Q: The target is an alpha/beta fold hydrolase from Flavobacteriaceae, possibly one domain of it: MKQAVYFIPGMSASSKIFERIHLPKHLYDVYYLDWLQPLDSKEPLAKYIDRLLLQIQHPNPIVVGVSFGGIIAQEIALKISTKQVIIISSIKHQQEKRPFFTFLVNTKLYRLYPPSLVNFLEKTIYSLSSKRIRKTLETYRTFLPIRNTVYTRWAIHTFLNWKCKQSVKLIHIHGTKDPILPHKYLSDFIEIKNGSHAMILTKSHTLQQLLLNKMA

The starting minibinder is: MTAEEIRERRRRNRLLRLLFDIHEGGYLNIGGALKTLAKFLRVARSDDDDDDDADDDDVDRDEERLRRRR

Structure prediction before any mutation:
């Protein structure tokens, strides 16, 4: 029986972000855990994970998560036996968050975030852009398609308030140029020089080789 | 694939990276997202002359040039 590998995308992303990662099919059966719609914007993470686990039909899987998906991967590993947890462009403890995130949580200012802000930024970019740039915007939307208010509020709240209650054994891969989760707040990770938050797409060859090495 | 096709693909990937940073920053790092938007608009307005101001690969190129001076 081949080793099952589950990939989990980041906030608002589809599993299409993994399209540039190719694992040998004679060694691995690859599955993708696209986001389930949360039941409401306040659904507890533990209950969300219980619902997501219904899609995992193989024992002792390898779980690979990007960004918010890395938090999901860690929470899965608290509930089922996993062979390996790999997180990419993510965090493994609340101390790895930017201090600004703590400020947002303590003041609750993140609750004022308008869910439409990203849509407004996209419309602005679209209206200012040439035909060539608009094609790139279409590609970007296929990678980051989730725009509904319930998911967006749930995801922001869940990510910002996440605390590691029990650490799991994992491999942490992170870029030195990630502006969303700066590497200076992290410990014990494999560094990807000049990797950004989107390095699953922009450093895909490097990450593919690293994954193959670590999964062996 | 021609040299021009390679440059166009790299430019698209750089713009794509900047769009990801704007999107995720819009949720988690609004100050960083606004800075990245300004960079995106500059890169989007620049034609082929923008090789020195590209994404992470351009930063590596600048660092390599600085090392060669010393």
């Amino acid at each position: 029986m081949k080793q099952a590998v589950y990939f989990i995308p980041g906030m608002s992303a589809s599993s299409k972000i993994f399209e540039r990662i190719h694992l040998p099919k004679h060694l691995y059966d690859v599955y993708y855990l696209d986001w389930l719609q949360p039941l409401d914007s306040k659904e507890p993470l533990a209950k969300y994970i219980d619902r997501l686990l219904l899609q995992i039909q193989h024992p002792n899987p390898i779980v690979v998560g990007v960004s918010f998906g890395g938090i999901i991967a860690q929470e899965i590993a608290l509930k089922i036996s996993t062979k390996q947890v790999i997180i990419i462009s993510s965090i493994k403890h609340q101390q790895e968050k930017r201090p600004f995130f703590t400020f947002l949580v303590n003041t609750k200012l993140y609750r004022l975030y308008p869910p439409s802000l990203v849509n407004f930024l996209e419309k602005t970019i679209y209206s200012l852009s040439s035909k060539r740039i608009r094609k790139t915007l279409e590609t970007y939307r296929t990678f980051l398609p989730i725009r509904n208010t319930v998911y967006t509020r749930w995801a922001i709240h869940t990510f910002l308030n996440w605390k590691c209650k029990q650490s799991v054994k994992l491999i942490h891969i992170h870029g030195t140029k990630d502006p969303i989760l700066p590497h200076k707040y992290l410990s014990d990770f494999i560094e990807i020089k000049n990797g950004s938050h989107a390095m699953i797409l922009t450093k895909s060859h490097t990450l593919q080789q690293l994954l193959l090495n670590k999964m062996a | 694939m021609t040299a021009e096709e390679i440059r166009e693909r790299r430019r698209r990937n750089r713009l794509l990276r900047l769009l990801f940073d704007i999107h995720e920053g819009g949720y988690l790092n609004i100050g960083g997202a606004l800075k990245t938007l300004a960079k995106f608009l500059r890169v989007a307005r620049s034609d082929d002359d923008d090789d020195d101001d590209a994404d992470d690969d351009d930063v590596d190129r600048d660092e390599e040039r600085l090392r060669r001076r010393r």

A: All structures and outcomes here come from computational predictions, not from laboratory measurements.

Q: True or false: swapping in E8I, E24D, L28W and D60S on the binder strengthens binding.

A: False; predicted binding gets weaker. W28 reaches the target's M11 and I156 but leaves I180, while I8 gives up a salt bridge to target R132. D24 adds a hydrogen bond to target H197, and position 60 stays off the interface. Binder residues F20, H23 and Y27 also lose contacts. No single swap can be blamed, and the starting design remains the parent sequence.

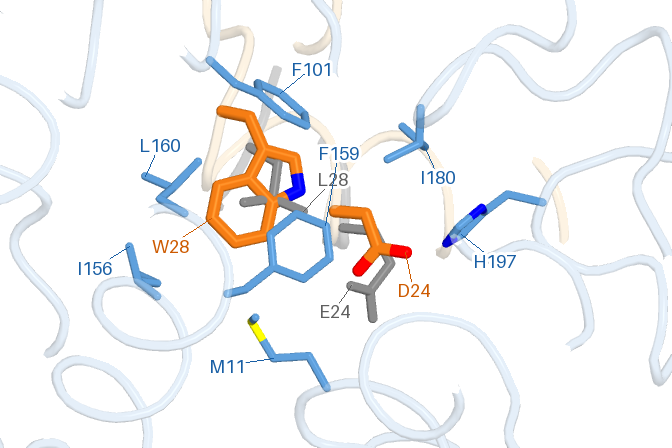
L28W and E24D near target F101, F159, I180 and H197, with old side chains gray, new ones orange and target residues blue. Each close-up shows one of several predicted models, with close polar atoms joined by dashes; some don't hold up in repeat predictions, and the text doesn't count them.

Q: Say what L19E does to the interaction.

A: It loosens the modelled interaction and is dropped. L19, on the binder's first helix, rests against target I125, T136, L137 and Y140. With glutamate there, the binder cannot be placed reliably, probably because burying a charge in this largely nonpolar patch is costly.

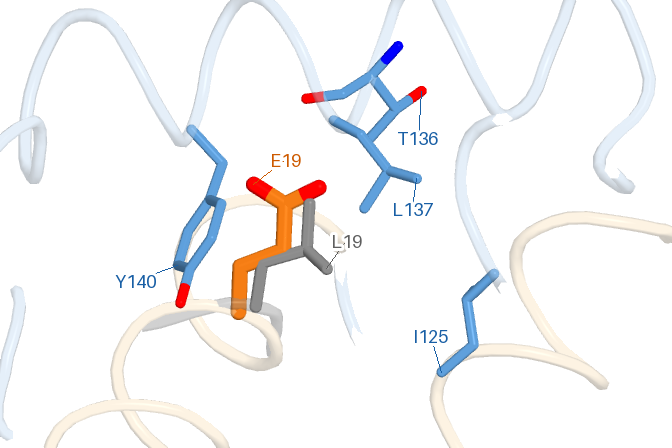
L19E with target I125, T136, L137 and Y140.

Q: Can you tell me whether G25V improves or worsens binding?

A: It worsens predicted binding, so glycine stays. G25, in the first helix, only grazes target I180, and the variant has no dependable binding geometry. Valine branches right beside the backbone, which may suit this helical site poorly.

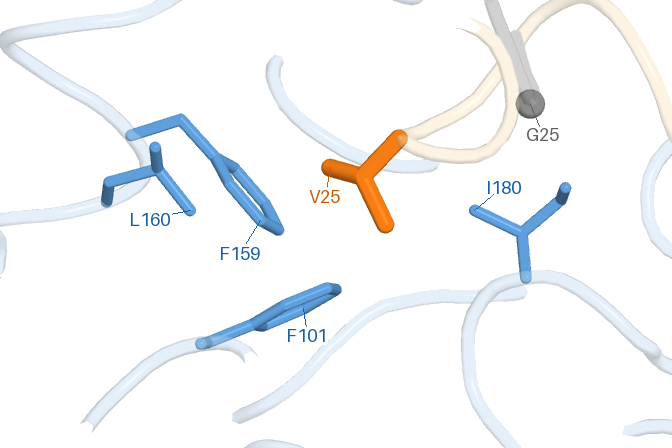
G25V, laid onto the parent sequence's pose, with target F101, F159, L160 and I180.

Q: If the parent sequence acquires N29D, which direction would binding move?

A: Upward, by the prediction. This binder loop residue exchanges a hydrogen bond to the backbone of target P179 for a salt bridge with target R98. Aspartate is about the size of asparagine, so the new charge pairing is the likely benefit. N29D is carried forward.

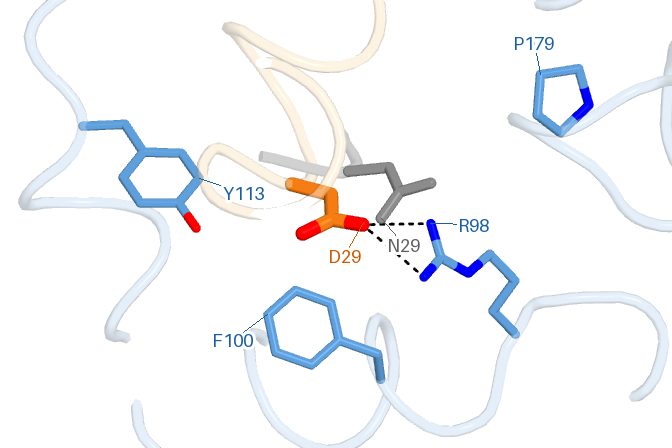
N29D with target R98, F100, Y113 and P179.

Q: Is the variant with E8D and I22Q worse at binding than the parent sequence?

A: Yes, it is predicted to be far worse, and both swaps are discarded. In the parent's first helix, E8 pairs with target R132 and I22 brushes target L121 and I125. The variant has no trustworthy placement. A shorter acid or a polar group beside nonpolar residues could be responsible, but this step cannot separate them.

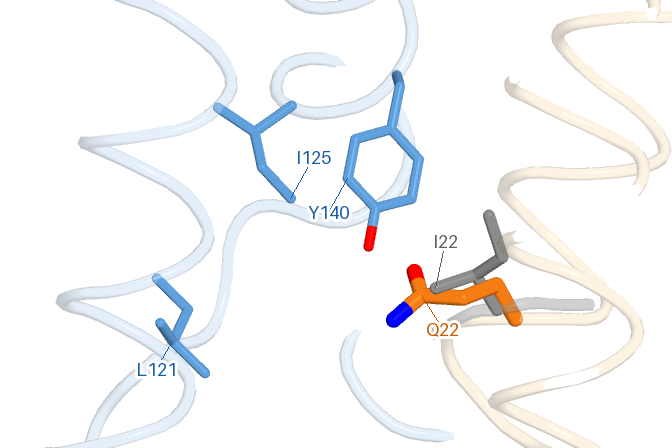
I22Q with target L121, I125 and Y140.

Q: Do R11A and D55L leave binding unchanged?

A: Yes, computed binding is about the same. A11 removes a positive charge near target R132, but binder E8 loses its salt bridge to that residue. In a binder loop, L55 settles against target N194, which aspartate only skims. Neither swap is kept.

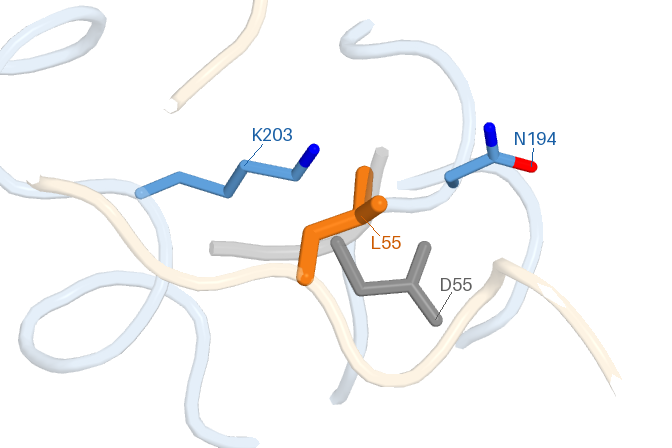
D55L with target N194 and K203.

Q: True or false: R12Y, Y27I and L28E together strengthen binding.

A: False; predicted binding is much weaker, and the parent sequence stands. Its R12 lies against target T136, Y27 against target M11, V118, T152 and I156, and L28 against target F101, F159 and L160. Where the variant sits is uncertain. Putting a charge into the hydrophobic cluster around L28 is a plausible cause, though the other swaps may contribute.

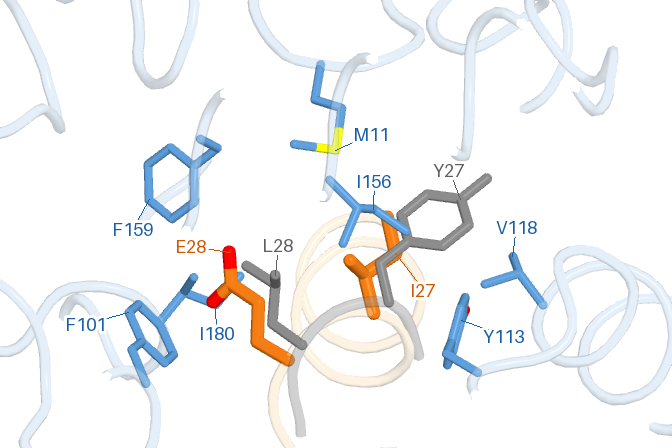
Y27I and L28E with target M11, F101, V118, I156 and F159.

Q: What does F20L do to the interaction?

A: It loosens it in the prediction, so F20 stays. On the first helix, leucine retains target L144 and A198 and picks up Y140, but loses F143 and L201. New hydrogen bonds appear elsewhere, so the contacts alone do not clearly explain the decline.

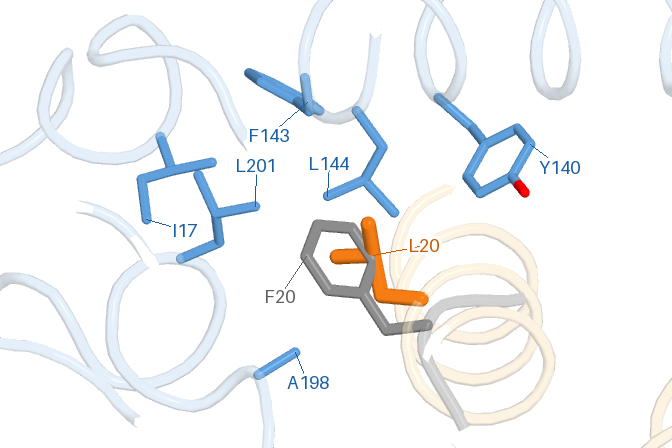
F20L with target Y140, F143, L144, A198 and L201.

Q: Do N13M and D56N improve or worsen binding?

A: Neither; the prediction looks neutral. Binder M13 leans more fully on target R20 than asparagine does, while loop position 56 remains at the fringe, near target T202. These edge contacts seem to count for little, and the parent sequence is retained.

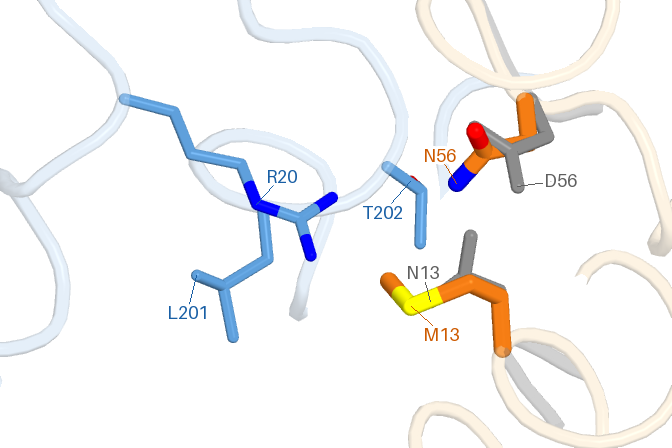
N13M and D56N with target R20, L201 and T202.

Q: Suppose the parent sequence acquires H23F, I30V and L34A. Which way would binding move?

A: Downward is the expectation, so none is adopted. Binder H23 hydrogen-bonds to target Y140. Phenylalanine cannot, and it trades target S12 and L144 for L121, E122 and I125. On the second helix, the smaller V30 and A34 lose touch with target L117 and L121, respectively. Either the missing hydrogen bond or the thinner packing could matter.

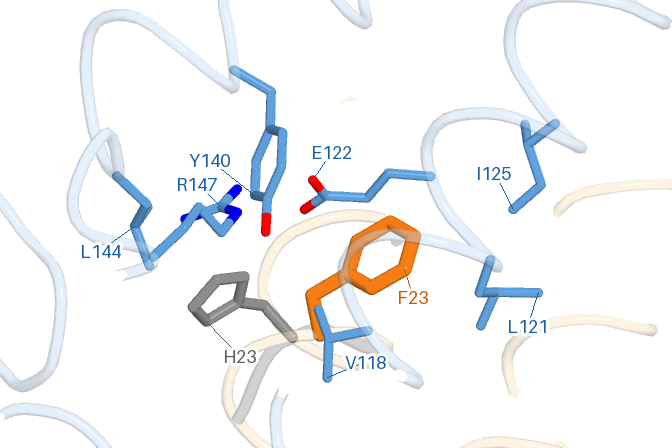
H23F with target V118, L121, E122, I125 and Y140.

Q: Is the variant with G25F and D55E worse at binding than the parent sequence?

A: No, it's predicted to be better, and both swaps are kept. F25 lays a ring against target P179 and I180, nonpolar surface that glycine hardly reaches. E55 makes firmer contact with target N194, and binder D52 gains a backbone hydrogen bond to target K177. The credit cannot be divided, but bulk alone seems not to explain valine's result at 25.

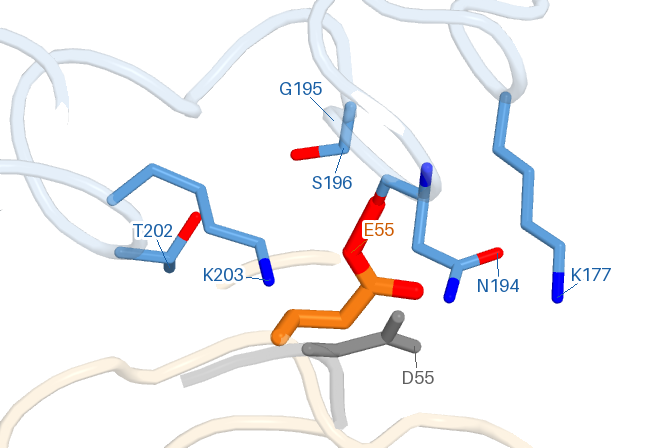
D55E with target K177, N194, T202 and K203.

Q: Do F20I, G26A and A54G leave binding unchanged?

A: No, computed binding goes up, and all three join the parent sequence. A26 meets target L117 and may steady the first helix, while G54 forms a backbone hydrogen bond with target K203. I20 holds target L144 and A198 but gives up Y140, F143 and L201. Isoleucine may help, or its companions may offset a cost.

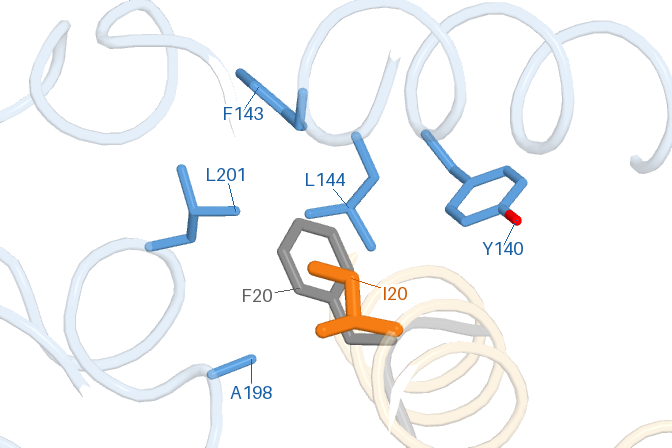
F20I with target Y140, F143, L144, A198 and L201.

Q: True or false: L16R, I30M, L34F and D57S strengthen binding.

A: False; modelled binding falls sharply, and the set is dropped. R16 still lies against target Y140 and F143, but brings positive charge close to target R20. S57 loses the aspartate's contacts with target K203 and H205. M30 keeps target L117, and F34 engages target L121. Repulsion and the lost loop contacts are reasonable suspects, though neither is isolated.

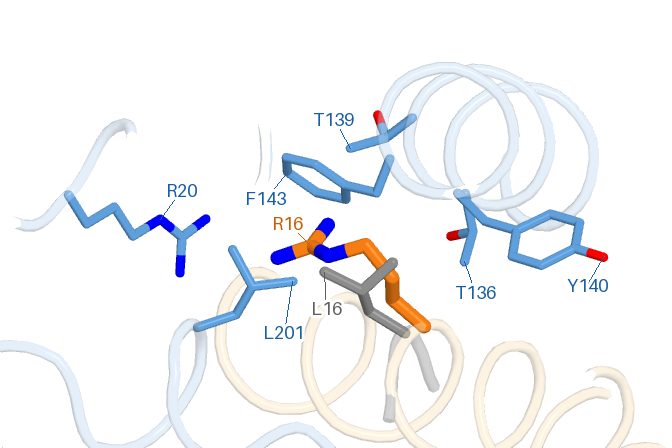
L16R with target R20, T139, Y140 and F143.

Q: Say what I6V, E8R, L15I and Y27L do to the interaction.

A: They tighten the predicted interaction and are carried forward. I15 sits more closely on target T136, and binder D58 gains a hydrogen bond to target T206. L27 keeps target M11, Y113 and I156 but sheds other contacts, including tyrosine's hydrogen bond to S12. R8 replaces a salt bridge to target R132 with a like-charge approach, and V6 makes no lasting contact. This mixed picture does not readily explain the gain.

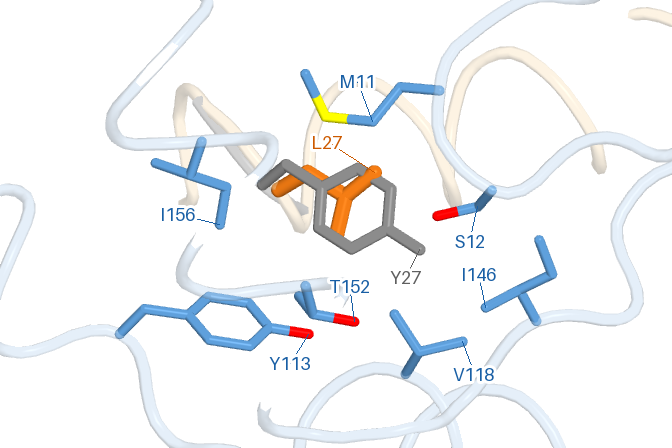
Y27L with target M11, S12, Y113 and I156.

Q: Can you tell me whether R12D, E24I and D56N improve or worsen binding?

A: Neither; expected binding is comparable, so the parent sequence stays. D12 gains a salt bridge with target R132, while N56 loses a backbone hydrogen bond to target K203, and these may cancel. I24 rests on target I180, as glutamate does.

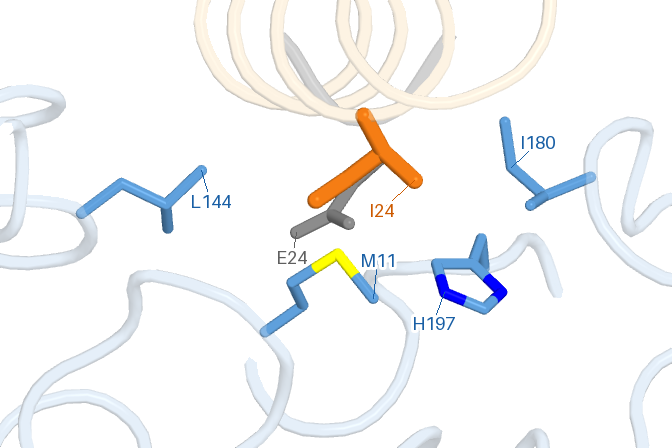
E24I with target M11, L144, I180 and H197.

Q: Which design is best overall?

A: The one carrying I6V, E8R, L15I, F20I, G25F, G26A, Y27L, N29D, A54G and D55E. It is predicted to bind far better than the start, with a confidently modelled interface: MTAEEVRRRRRRNRILRLLIDIHEFALLDIGGALKTLAKFLRVARSDDDDDDDGEDDDVDRDEERLRRRR

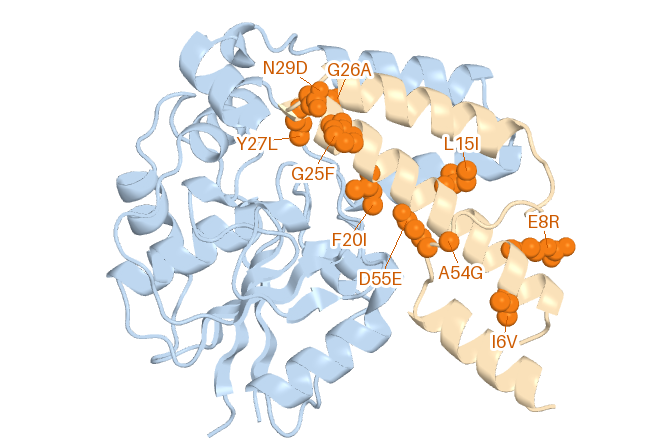
The final complex, with the target pale blue, the binder pale orange and side chains that differ from the start as orange spheres.

Q: What does this target want from a binder?

A: The predictions favor a largely hydrophobic first helix. Binder L16 and L19 cover the target's surface around T136 and Y140, I20 meets target L144 and A198, and L28 fits against target F101, F159 and L160. Among them, H23 supplies a hydrogen bond to target Y140. Aromatic F25, small A26 and nonpolar L27 all appear in improved designs, though only alongside other swaps. From the second helix, I30, L37 and F40 extend the nonpolar coverage to target L117, I125 and I133.

At the edges, the best-supported gain is aspartate at binder position 29, facing target R98. The binder's acidic stretch also hydrogen-bonds around target K203 and T206, whereas pairing with target R132 seems dispensable.

The predictions disfavor glutamate at binder position 19, leucine in place of phenylalanine at 20, and valine at 25, each tried alone. Combined swaps suggest, less certainly, avoiding arginine at 16, glutamine at 22, phenylalanine at 23, and glutamate or tryptophan at 28.